# Antibody Fv design against an Asp23/Gls24 family protein

The target is an Asp23/Gls24 family envelope stress response protein from Bacillaceae.

Target sequence: MSEGALLRVGDISTLGKVEIAPEVLEVIASIAAEKVPGVASMRGNFASDVAERLGKKTHGKGIKLELSEKAVDIEVYIVITFGYTIPTIAKQLQEHVKQAIETMTGIRISQVNVHVVGVNTIPAAEGQKAEDTE

Starting Fv, numbered sequentially along each chain: VH: QVQLVQSGAEVKKPGSSVKVSCKASGGSLNDYGISWVRQAPGQGLEWMGGIYHLVNLLNYAQKFQGRVTITADESTSTAYMELSSLRSEDTAVYYCARGPFIPDDGHFAYWGRGTLVTVSS VL: DIQMTQSPSTLSASVGDRVTITCRASEGITDYLAWYQQKPGKAPKLLIYKASTLQSGVPSRFSGSRSGTEFTLTISSLQPDDFATYYCQQYYRVPFTFGGGTKVEIK

All structures and binding effects are computed predictions, not measurements, and may be mistaken.

## Trial 1. Heavy-chain position 101

Substituting F to Y at heavy-chain position 101 makes the modelled interaction much weaker than in the starting design. In CDR-H3, F101 rests against the target's I28, I31 and M104, whereas the variant has no reliable pose. The added hydroxyl may be poorly accommodated among these nonpolar side chains.

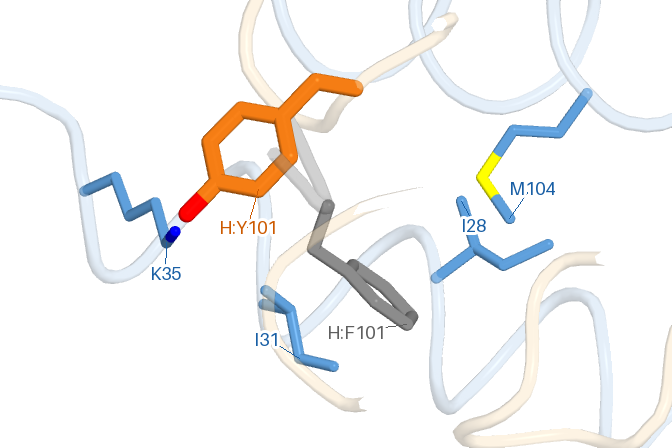
Heavy-chain F to Y at position 101, with the old side chain gray, the new one orange, and target I28, I31, K35 and M104 blue. These views use one predicted model apiece and draw its polar contacts as dashes; the text follows the consensus of the predictions, so the two can differ.

## Trial 2. Heavy-chain position 101

With F to R at heavy-chain position 101, the modelled interaction again gets much weaker. No dependable pose replaces the phenyl ring's contacts. Tyrosine and arginine both bring polar groups to a hydrophobic patch, which suggests a shared cost of burying them.

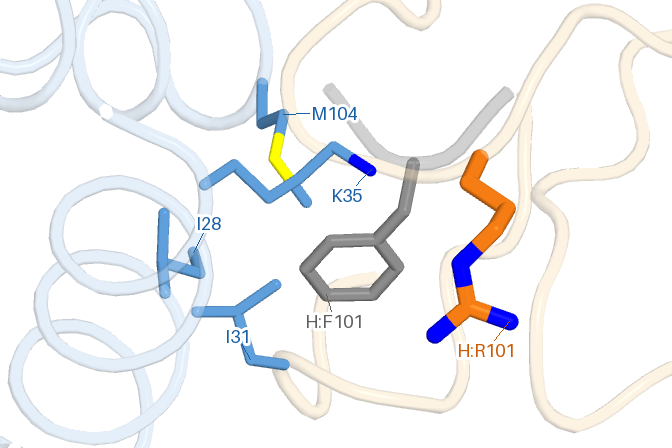
Heavy-chain F to R at position 101, overlaid on the earlier pose, with target I28, I31, K35 and M104.

## Trial 3. Heavy-chain position 55

The modelled interaction weakens sharply with V to R at heavy-chain position 55. This CDR-H2 valine meets V24 and V27 on a target helix, and the variant cannot be placed with confidence. A long, charged side chain probably suits two small hydrophobic partners poorly.

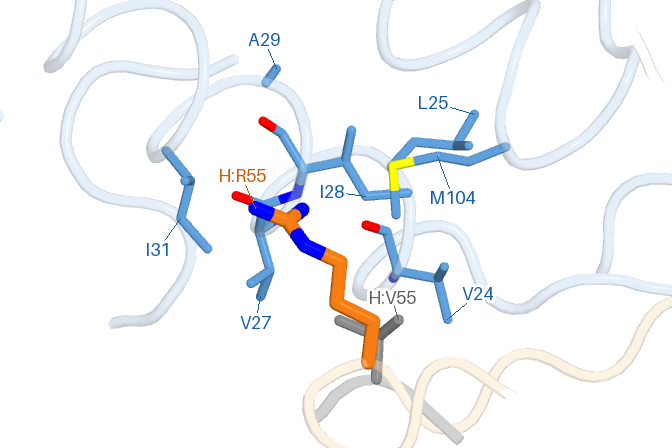
Heavy-chain V to R at position 55, overlaid on the earlier pose, with target residues including V24, V27 and I28.

## Trial 4. Light-chain position 96

F to W at light-chain position 96 leaves the modelled interaction far weaker. F96, in CDR-L3, lies against target T103, but the tryptophan variant's pose is uncertain. Since both residues are aromatic, the indole's greater bulk is a plausible cause.

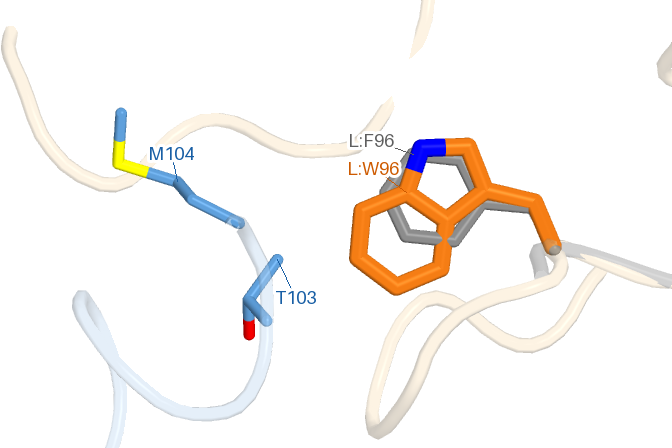
Light-chain F to W at position 96, overlaid on the earlier pose, with target T103 and M104.

## Trial 5. Heavy-chain position 57

After L to I at heavy-chain position 57, the modelled interaction is much weaker. L57, in CDR-H2, bridges the target's strand residue I20 and helical M104 and T105, and no convincing pose emerges with its isomer. Isoleucine branches closer to the backbone, so shape seems to matter here as well as hydrophobicity.

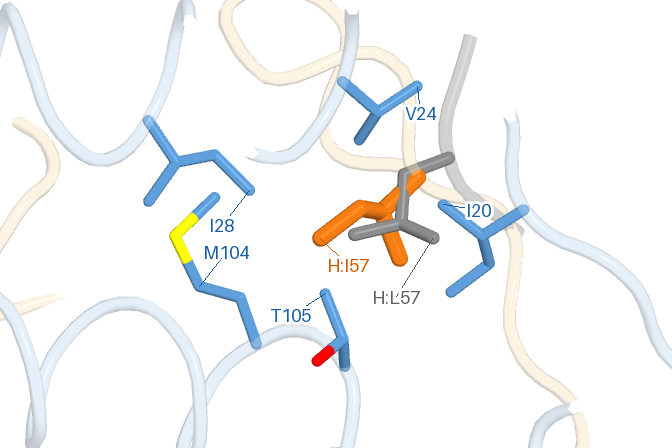
Heavy-chain L to I at position 57, overlaid on the earlier pose, with target residues including I20, M104 and T105.

## Trial 6. Heavy-chain position 57

L to E at heavy-chain position 57 also weakens the modelled interaction greatly. The variant has no trustworthy pose, and none of leucine's three partners offers a positive charge to balance a carboxylate. The site appears to need both the shape and the nonpolar character of leucine.

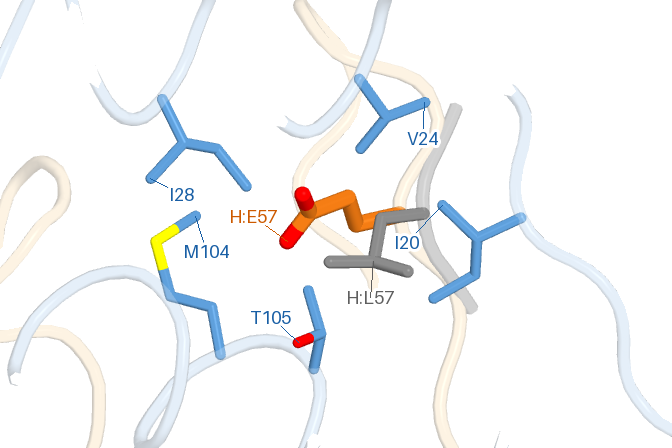
Heavy-chain L to E at position 57, overlaid on the earlier pose, with target residues including I20, M104 and T105.

## Trial 7. Heavy-chain position 103

Substituting P to W at heavy-chain position 103 gives a much weaker modelled interaction. The compact CDR-H3 proline sits against target A100 and T103, while the variant finds no reliable placement. Tryptophan may be too large to fit so close to that helix.

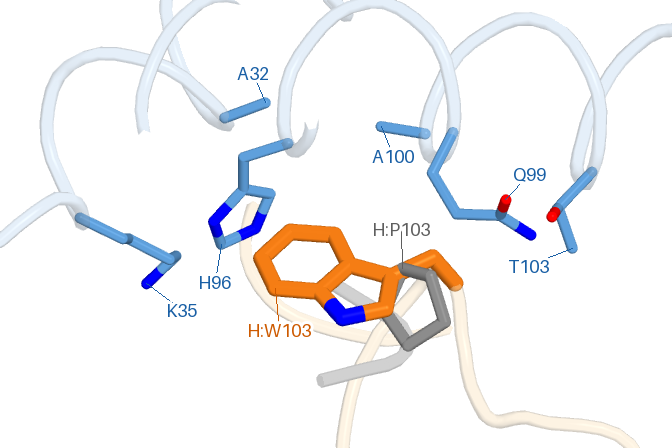
Heavy-chain P to W at position 103, with target residues including H96, A100 and T103.

## Trial 8. Light-chain position 94

The modelled interaction gets weaker with V to I at light-chain position 94. V94, in CDR-L3, touches target M104 and T105 and forms a backbone-to-backbone hydrogen bond with T103. Isoleucine keeps only the T105 contact, perhaps because its extra carbon holds the two backbones apart.

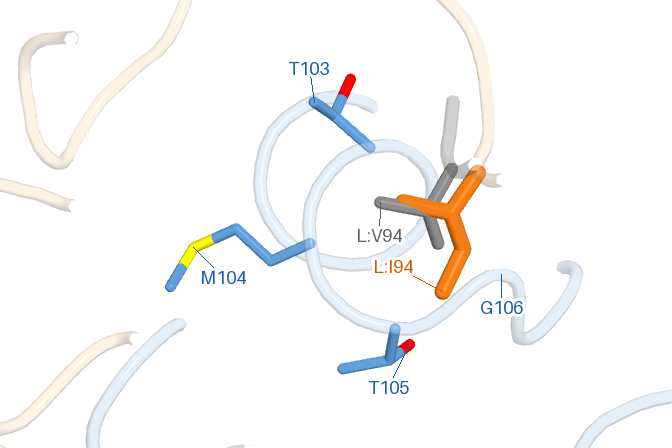
Light-chain V to I at position 94, with target T103, M104, T105 and G106.

## Trial 9. Heavy-chain position 102

With I to T at heavy-chain position 102, the modelled interaction gets weaker. This CDR-H3 isoleucine covers target I31, A32 and K35, whereas threonine reaches only K35. Nearby, heavy-chain F101 loses target I28, P103 loses T103, and D105 loses its salt bridge to K35. The smaller, more polar residue seems to loosen the loop's fit. The starting design remains the running best.

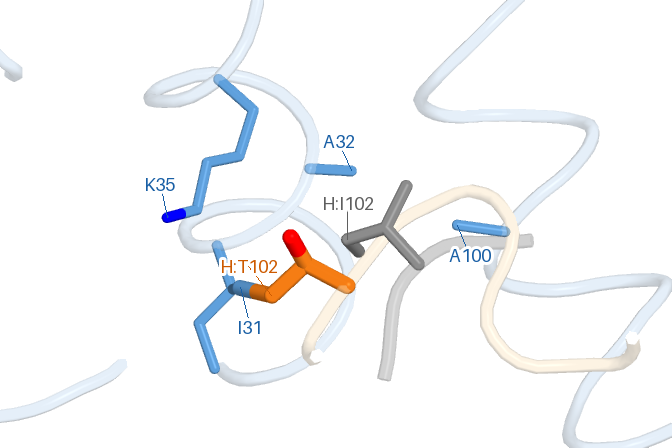
Heavy-chain I to T at position 102, with target I31, A32, K35 and A100.

## Trial 10. Light-chain position 96

F to M at light-chain position 96 makes the modelled interaction stronger, and the substitution is carried forward. Methionine only grazes target T103, where phenylalanine sat against it, so its own contact does not explain the gain.

Contacts change in the heavy chain as well. I102 gains a backbone hydrogen bond to target K35 and a contact with M104, and P103 reaches A32, while L57 loses M104 and F101 loses I28 and I31. A slim, flexible side chain may let CDR-H3 settle differently, which would fit the poor result with bulky tryptophan.

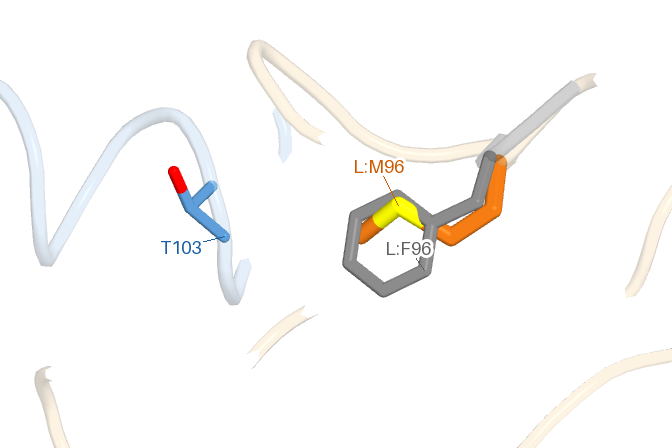
Light-chain F to M at position 96, with target T103.

## Trial 11. Heavy-chain position 104

Against the new running best, D to Y at heavy-chain position 104 makes the modelled interaction much weaker. The CDR-H3 aspartate hydrogen-bonds to target H96, whereas tyrosine leans on A100 and the pose shifts. Heavy-chain L57 loses target I20 and T105, and I102 loses its bond to K35. New contacts from light-chain Y91 to target Q99 and from M96 to T103 apparently cannot compensate for losing a short polar anchor.

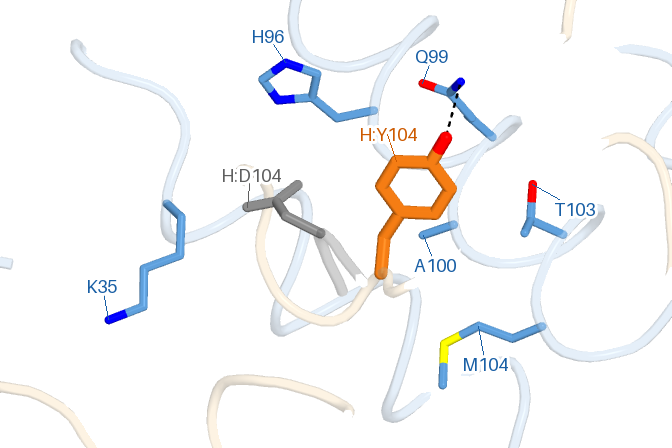
Heavy-chain D to Y at position 104, with target residues including K35, H96 and A100.

## Trial 12. Heavy-chain position 33

The modelled interaction is essentially unchanged by G to A at heavy-chain position 33, and the substitution is not kept. Neither residue at this CDR-H1 site touches the target consistently. Elsewhere, gains and losses seem to balance: heavy-chain L57 trades target T105 for M104, F101 regains I28 and I31, and I102 loses M104 and its bond to K35.

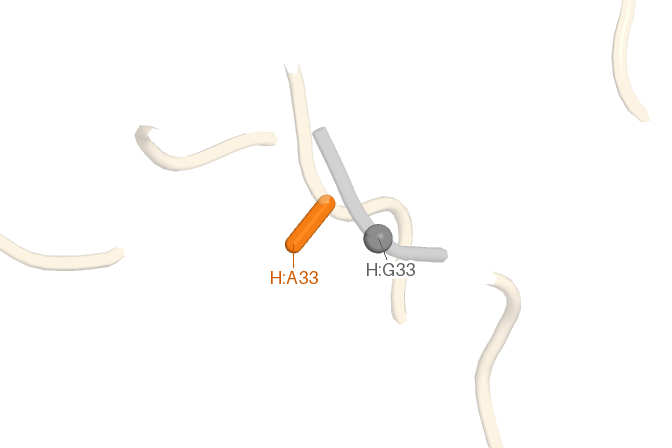
Heavy-chain G to A at position 33, with no target residue close enough to be drawn.

## Trial 13. Heavy-chain position 103

P to L at heavy-chain position 103 produces a far weaker modelled interaction. In the running best, proline nestles among target I31, A32, K35 and A100, between two helices, but the leucine variant has no dependable pose. Like tryptophan, leucine may reach too far for the available space.

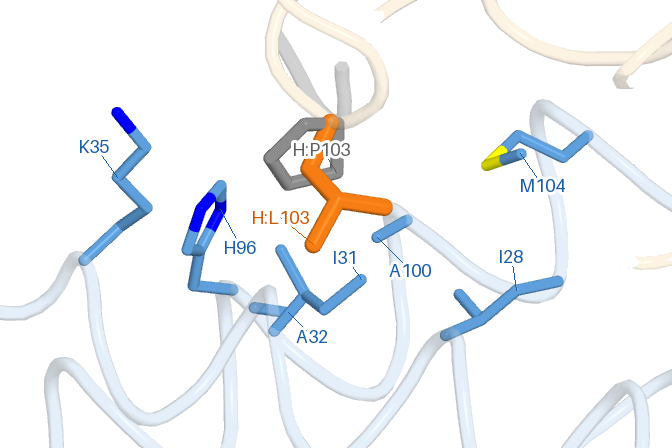
Heavy-chain P to L at position 103, with target residues including I31, A32, K35 and A100.

## Trial 14. Heavy-chain position 104

Substituting D to E at heavy-chain position 104 weakens the modelled interaction. Glutamate still touches target H96 but lacks aspartate's hydrogen bond. Heavy-chain I102 loses M104 and its bond to K35, and P103 loses A32, although L57 gains M104 and F101 gains I31 and M104. The charge is preserved, so this result and the tyrosine result together suggest that aspartate's short reach matters.

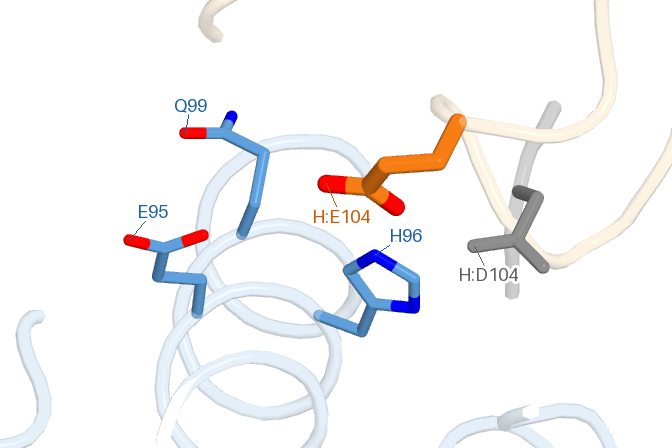
Heavy-chain D to E at position 104, with the earlier binder overlaid on the new pose, beside target E95, H96 and Q99.

## Trial 15. Light-chain position 32

With Y to D at light-chain position 32, the modelled interaction gets much weaker. The CDR-L1 tyrosine lies against target Q99, and the variant's placement is uncertain. A short carboxylate probably cannot replace the broad surface of the ring.

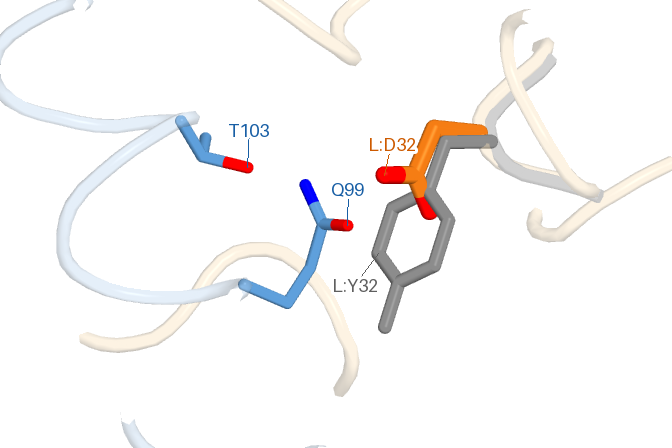
Light-chain Y to D at position 32, overlaid on the earlier pose, with target Q99 and T103.

## Trial 16. Heavy-chain position 103

The modelled interaction gets stronger with P to V at heavy-chain position 103, and the substitution is kept. Valine retains proline's contacts with target I31, A32, K35 and A100, and adds I28 and a backbone hydrogen bond to H96. Heavy-chain L57 regains target M104 and F101 gains I31 and K35, while I102 loses its bond to K35 and light-chain V94 loses M104. Valine's short branches plausibly fill a space that leucine and tryptophan overfill.

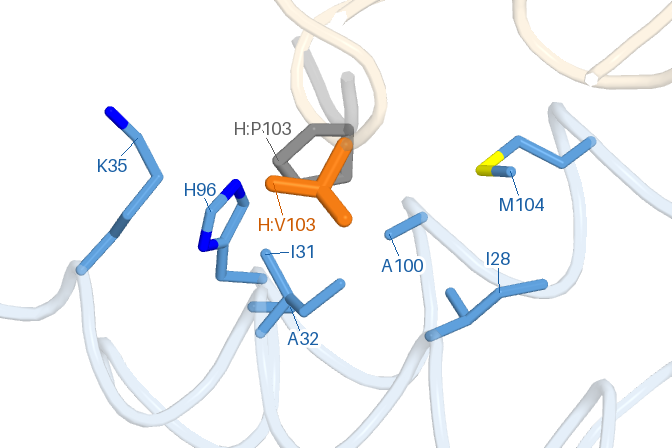
Heavy-chain P to V at position 103, with target residues including I28, I31, A32, K35, H96 and A100.

## The final design

The overall best combines F to M at light-chain position 96 with P to V at heavy-chain position 103. Its modelled interaction is stronger than that of the starting design, and its interface is predicted with moderate confidence.

Final sequence: VH: QVQLVQSGAEVKKPGSSVKVSCKASGGSLNDYGISWVRQAPGQGLEWMGGIYHLVNLLNYAQKFQGRVTITADESTSTAYMELSSLRSEDTAVYYCARGPFIVDDGHFAYWGRGTLVTVSS VL: DIQMTQSPSTLSASVGDRVTITCRASEGITDYLAWYQQKPGKAPKLLIYKASTLQSGVPSRFSGSRSGTEFTLTISSLQPDDFATYYCQQYYRVPMTFGGGTKVEIK

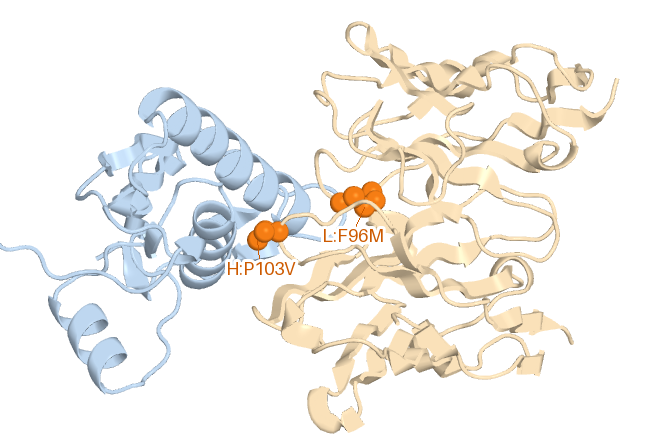
The final complex, with the target pale blue, the binder pale orange, and side chains that differ from the start as orange spheres.

## What the target wants from a binder

The predictions favor closely fitted nonpolar side chains over the target's I20, V24, V27, I28, I31, A32, A100 and M104. On the heavy chain, these are V55, L57, F101, I102 and a compact V103 between the helices. Beside them, heavy-chain D104 supplies a short acidic side chain that hydrogen-bonds to target H96 and, in the final model, forms a salt bridge with K35.

Around target Q99 and T103, the predictions favor the ring of light-chain Y32, a flexible M96, and a small V94 that preserves backbone hydrogen bonding. Light-chain Y91 and Y92 also bond to target T103 through their backbones, although neither position is varied here.

The predictions disfavor polar or charged groups at heavy-chain positions 55, 57, 101 and 102, and extra bulk at light-chain position 96 or beyond valine's at heavy-chain position 103. Even conservative substitutions call for caution, since L to I at heavy-chain position 57, D to E at heavy-chain position 104 and V to I at light-chain position 94 each weaken the modelled interaction.